The target was the S1 motif domain of exoribonuclease 2 from Baumannia cicadellinicola subsp. Homalodisca coagulata.

Target sequence: HIRYSAEIIDIYRNGMRIRLLDNGAIAFIPALLIHNIRDELICNQDIGIVQIQGKERYRQGDTIEVYIKEVHIDNRSIIAKIV

Starting minibinder sequence: SKERIVDFIMDALADTGGDPEKTLKSVEKELKKVKEEEEREIAKESIKRIKESKGSPEEFVVTMSAFGMEVLNQ

Predicted complex (target, then binder):
């Protein structure tokens, strides 16, 4: 259960793209691993924020801690979850 | 495009809370209508993986998200 520091680089409707600070690797955090009640989660790509229950929780540029859920074939698919 | 199919499936995962049965029910009909060759192969593989899913909703979401990234990265 190694924790990695990452920067949020993009906000999409279906999740967040992040960059791991130690090695520059790109990973993805699916929206359901951010918050499992879809109606409470708003990923606003235009502003670059994630709101949960109407409150800003994450913002593009934030540093967060994550752990890796899955790494597939040559690090082409890295799925992460916020600690 | 491949992106269209992946986005459709990822939206369904979010809408169903990662429930494989509900996800299949919500996407299968539209995915079976896909005729473009590249999209058709992705749609068929997606249906297969959803039907074969085992484990928790989180494990299903992780597995399908990894599949989506693999499709778009190739």

All structures and outcomes described here were computed rather than measured, with each design judged at its predicted interface.

## Design 1: T63K

T63K was likely a setback relative to the starting design. Thr63, in the binder's fourth helix, had only grazed the target's Glu70. A lysine might have been expected to pair with that carboxylate, but the mutant could not be placed reliably on the target, leaving the cause unclear. Threonine was kept.

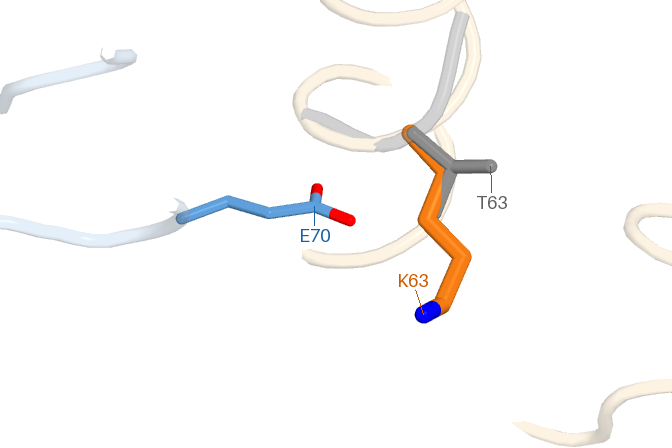
T63K beside the target's Glu70, with the old side chain in gray, the new one in orange and the target in blue. Only one of the repeated predictions is pictured each time, with dashes for its possible hydrogen bonds; the discussion ignores those that don't recur across predictions.

## Design 2: E70H

With E70H, predicted binding deteriorated against the starting design. The binder's own Glu70, in helix 4, had rested against the target's His72 and formed a hydrogen bond with it. Histidine gave no dependable model of the complex, perhaps because its ring lacked the flexibility and negative charge of glutamate.

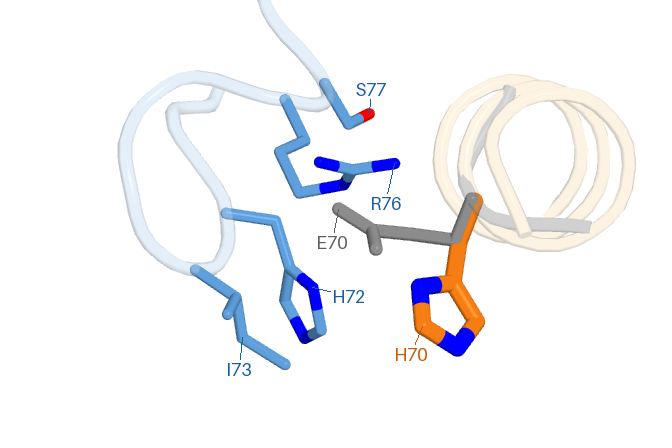
E70H, superimposed on the earlier design's pose, with the target's His72, Ile73, Arg76 and Ser77.

## Design 3: S46A

A binder carrying S46A was predicted to hold the target far more strongly. Position 46, in helix 3, made no lasting target contact as either serine or alanine. The differences appeared in helix 1, where the binder's Asp7 and Asp11 gained hydrogen bonds to the target's Asn14, and its Ala14 traded contact with the target's Arg38 for contact with that same asparagine. Alanine favors helices more than serine does, so it may have steadied the fold that presented helix 1. This became the best design so far, and S46A was carried forward.

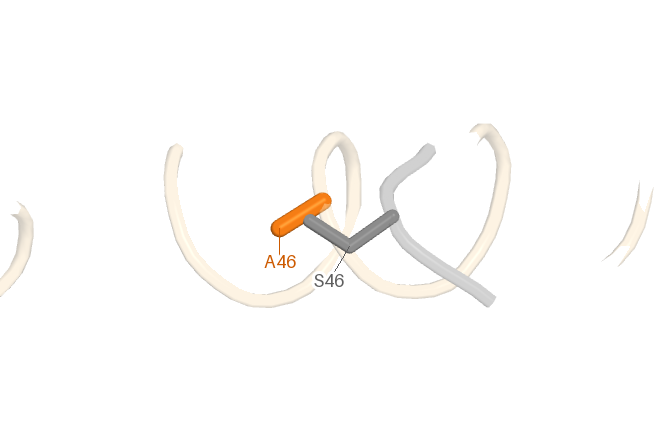
S46A, with no target residue near enough to be shown.

## Design 4: E70G

E70G was likely a large step back from the S46A design. In that background, the binder's Glu70 lay against the target's Asn75 and was hydrogen-bonded to it. With glycine, no trustworthy bound arrangement emerged. Together with the histidine result, this suggested that glutamate's polar contacts mattered here, although glycine could also have loosened the helix.

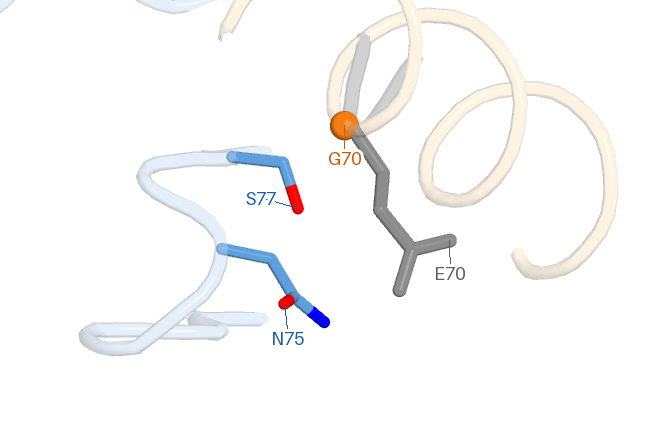
E70G, overlaid on the earlier design's pose, with the target's Asn75 and Ser77.

## Design 5: A66F

With A66F, modelled binding fell far below that of the best design so far. The methyl group of Ala66, in binder helix 4, had sat against the target's Ile79. The phenylalanine mutant could not be positioned with confidence, plausibly because there was too little room for an aromatic ring between the helix and the target's strands.

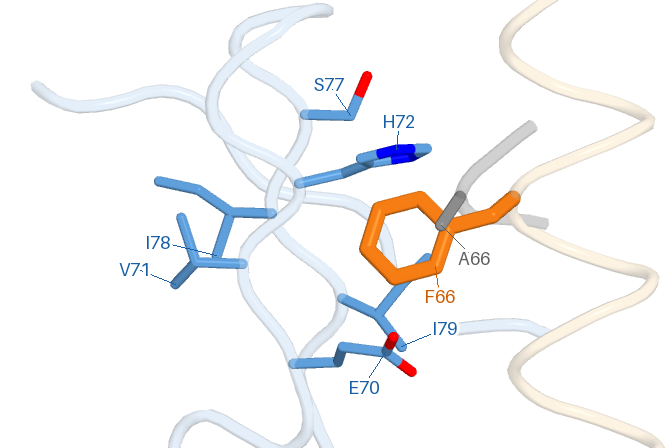
A66F among the target's Glu70, Val71, His72, Ser77, Ile78 and Ile79.

## Design 6: G17I

Given G17I, the binder was expected to bind much less strongly. Gly17, in a binder loop, had brushed the target's Leu32, and isoleucine made only glancing contact with Leu32 and Asn36. The binder's Val61 gained contact with the target's Leu33, but its Met10 left the target's Phe28, and its Asp7 and Asp11 lost their hydrogen bonds to Asn14. Glycine permits backbone angles that isoleucine resists, so the loop may have needed it to position helix 1.

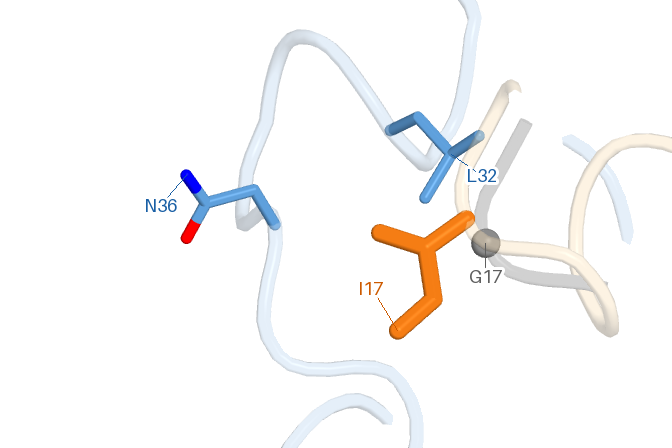
G17I with the target's Leu32 and Asn36.

## Design 7: D11Y

D11Y was predicted to be a major setback. Asp11, in binder helix 1, had lain against the target's Arg13, forming a salt bridge with it and a hydrogen bond with Asn14. Tyrosine left the binding mode uncertain. A bulky, neutral ring was presumably a poor substitute for a compact carboxylate at this positively charged loop.

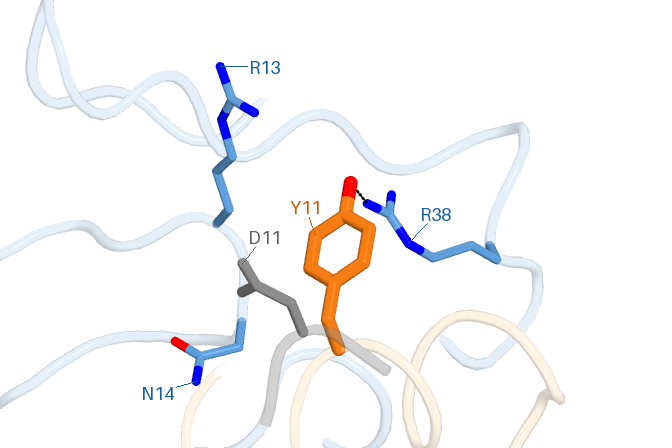
D11Y with the target's Arg13, Asn14 and Arg38.

## Design 8: E58A

With E58A, computed binding deteriorated sharply against the best design so far. Glu58, in binder helix 4, had formed salt bridges with the target's Lys69 and Lys81 while touching its Leu33. The alanine mutant yielded no reliable complex. Alanine had neither the charge nor the reach to engage the lysines, which suggested that these ion pairs helped anchor the helix.

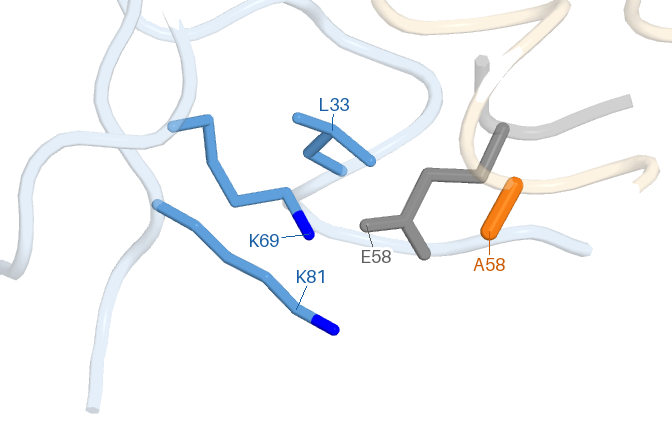
E58A with the target's Leu33, Lys69 and Lys81.

## Design 9: S26L

Once S26L was added, the binder was predicted to bind more strongly. Neither serine nor leucine at this helix 2 position touched the target consistently. Elsewhere, the binder's Glu58 gained packing against the target's Lys81, while its Ser65 lost contact with the target's Pro30. This exchange did not clearly explain the gain, and leucine may instead have stabilized the binder's own helices. S26L joined S46A in the best design so far.

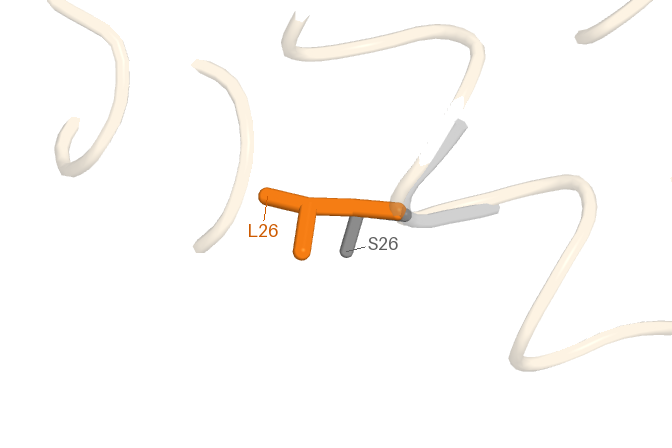
S26L, with no target residue close enough to draw.

## Design 10: Q74M

Q74M was likely a substantial loss. Gln74, the binder's C-terminal residue, had no regular partner on the target, whereas methionine settled against the target's Tyr12. The binder's Ser65 also regained the target's Pro30. In helix 1, however, Met10 parted from the target's Phe28, and both the Asp11 hydrogen bond and the Ala14 contact with the target's Asn14 disappeared. The new hydrophobic contact seemed to come at the expense of more useful ones.

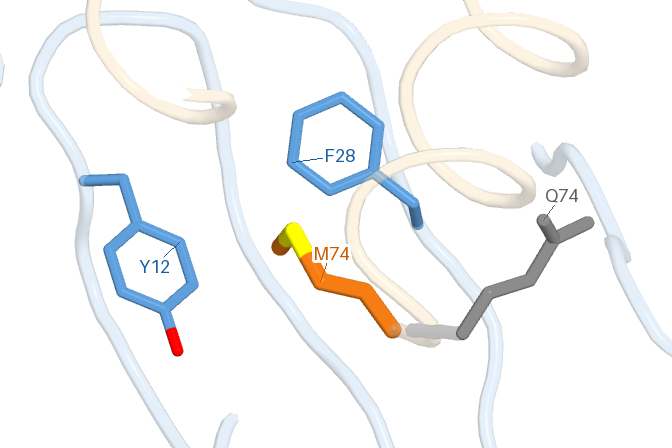
Q74M with the target's Tyr12 and Phe28, the earlier binder superimposed on the new pose.

## Design 11: V34A

With V34A, predicted binding improved over the best design so far. Position 34 lay in a binder loop and had no persistent target contact before or after the mutation, so the contacts offered no explanation. The loop may simply have accommodated a small, unbranched side chain more easily. V34A was carried forward with S26L and S46A.

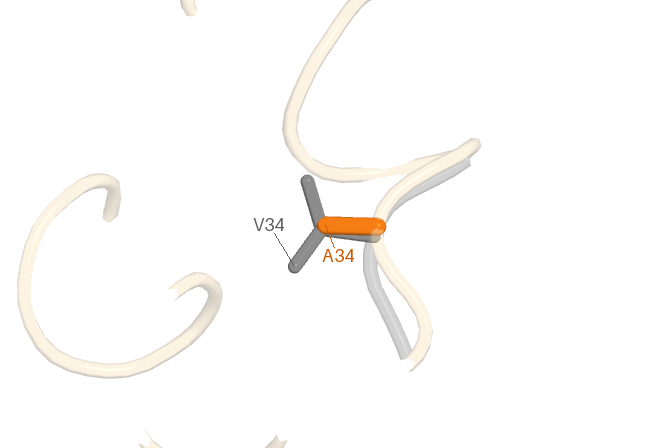
V34A, with no target residue near enough to appear.

## Design 12: A66T

A binder bearing A66T was expected to bind less strongly. In the best design so far, Ala66 only skimmed the target's His72, Ser77 and Ile79. Threonine pressed against the target's Glu70 and His72, and the binder's Glu70 gained a hydrogen bond to that histidine. The added contacts brought no net benefit. As with phenylalanine, crowding was a plausible cause, with the smaller threonine paying a smaller penalty.

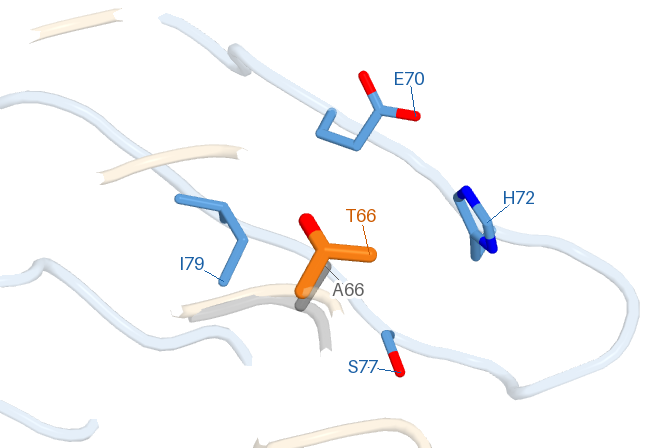
A66T with the target's Glu70, His72, Ser77 and Ile79.

## Design 13: D11E

D11E was likely a severe setback. Glutamate preserved the charge but formed a salt bridge with the target's Arg38, replacing aspartate's contacts with Arg13 and Asn14. The binder's Ala14 likewise moved from the target's Asn14 to Arg38. Negative charge alone was apparently insufficient, and one extra methylene group seemed enough to spoil the fit to the Arg13 loop.

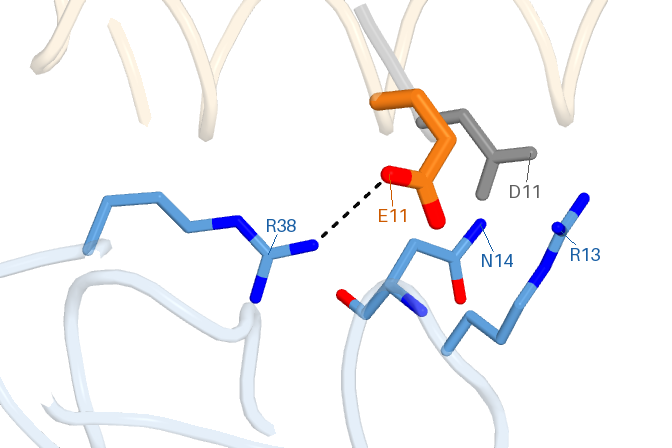
D11E with the target's Arg13, Asn14 and Arg38.

## Design 14: D7L

With D7L, modelled binding dropped steeply from the best design so far. Asp7, in binder helix 1, had made a hydrogen bond to the target's Asn14, which leucine merely grazed. Leucine resembles aspartate in its branching but has no side-chain hydrogen-bond acceptor, so the loss probably reflected the missing polar interaction.

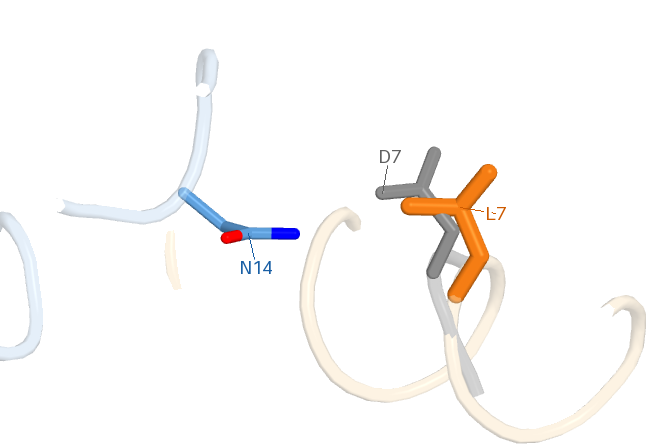
D7L beside the target's Asn14.

## Design 15: D11W

With D11W in place, the binder was predicted to bind far more weakly. Tryptophan could not reproduce Asp11's salt bridge to the target's Arg13 or accept a hydrogen bond from Asn14 as a carboxylate could, and no well-defined complex was obtained. Tyrosine, glutamate and tryptophan together suggested that this position needed both the charge and the short reach of aspartate.

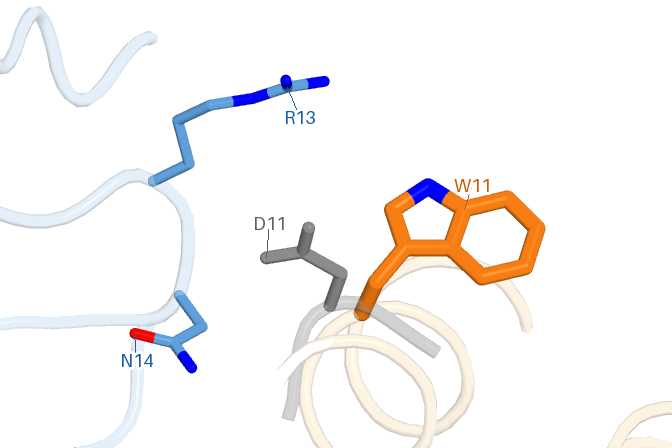
D11W with the target's Arg13 and Asn14.

## Design 16: V62L

V62L was likely a large step backward. Val62, in binder helix 4, had nestled against the target's Lys69, Glu70 and Ile79. Leucine retained these neighbors and added Leu33, while the binder's Ala66 gained contact with the target's His72. No lost contact accounted for the result, but the longer side chain may have fitted awkwardly in a space suited to valine.

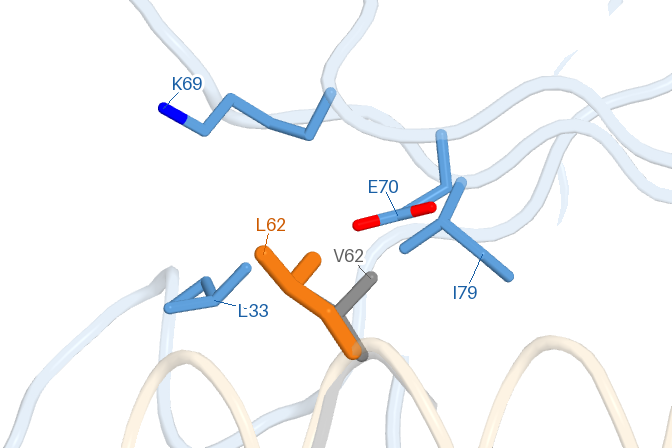
V62L among the target's Leu33, Lys69, Glu70 and Ile79.

## Design 17: S65I

With S65I, predicted binding declined relative to the best design so far. Ser65, in binder helix 4, had rested on the target's Ile79. Isoleucine instead met the target's Ile73, Arg76 and Ile78, with the binder in a different pose. The larger, branched side chain probably did not fit the original arrangement, and serine was retained.

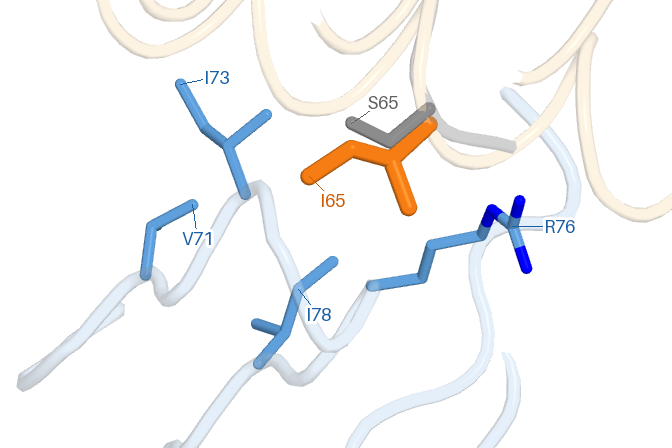
S65I with the target's Val71, Ile73, Arg76 and Ile78, the earlier binder overlaid on the new pose.

## The best design and the target's preferences

The best design overall carried S26L+V34A+S46A. Its interface was modelled with confidence, and its predicted binding was far better than that of the starting design.

Final sequence: SKERIVDFIMDALADTGGDPEKTLKLVEKELKKAKEEEEREIAKEAIKRIKESKGSPEEFVVTMSAFGMEVLNQ

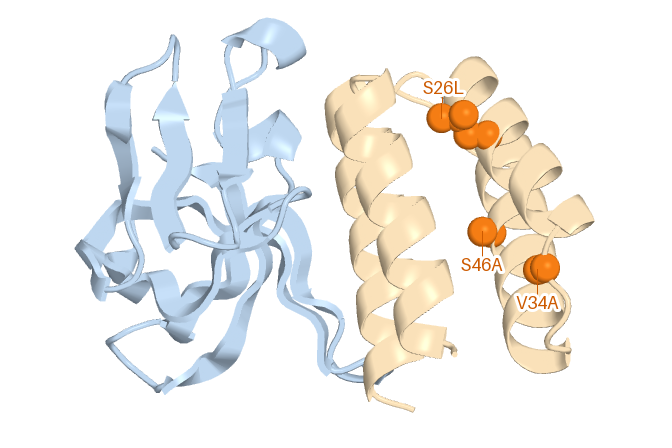
The whole final complex, with the target in pale blue, the binder in pale orange and the side chains changed by S26L+V34A+S46A as orange spheres.

The predictions favored an interface carried by two binder helices. On helix 1, they preferred short acidic side chains facing the target's Arg13 and Asn14: Asp7 bonded to the asparagine, Asp11 engaged both residues, and Asp15, which was not varied, paired with the arginine. The binder's Met10 and Ala14, also untested, lay against Asn14, with Met10 reaching the target's Phe28 as well.

On helix 4, the predictions favored glutamate at position 58 for the target's Lys69 and Lys81, and at position 70 for its Asn75. Between them, the compact Val62, Ser65 and Ala66 suited the target's strand surface around Ile79. Untested binder residues completed this face: Val61 met the target's Pro30 and Leu32, Met69 met its Phe28, Ser77 and Ile79, and Asn73 bonded to the backbone of its Asn75 and Arg76.

The models disfavored replacing the tested acidic residues, even aspartate 11 with glutamate, and enlarging the compact residues of helix 4, even when this added contacts. They also disfavored isoleucine in place of the binder's Gly17, lysine at 63 and methionine at 74. What they favored was keeping the contacting side chains intact and placing leucine at 26 and alanine at 34 and 46, away from the target, where these residues probably supported the binder's fold.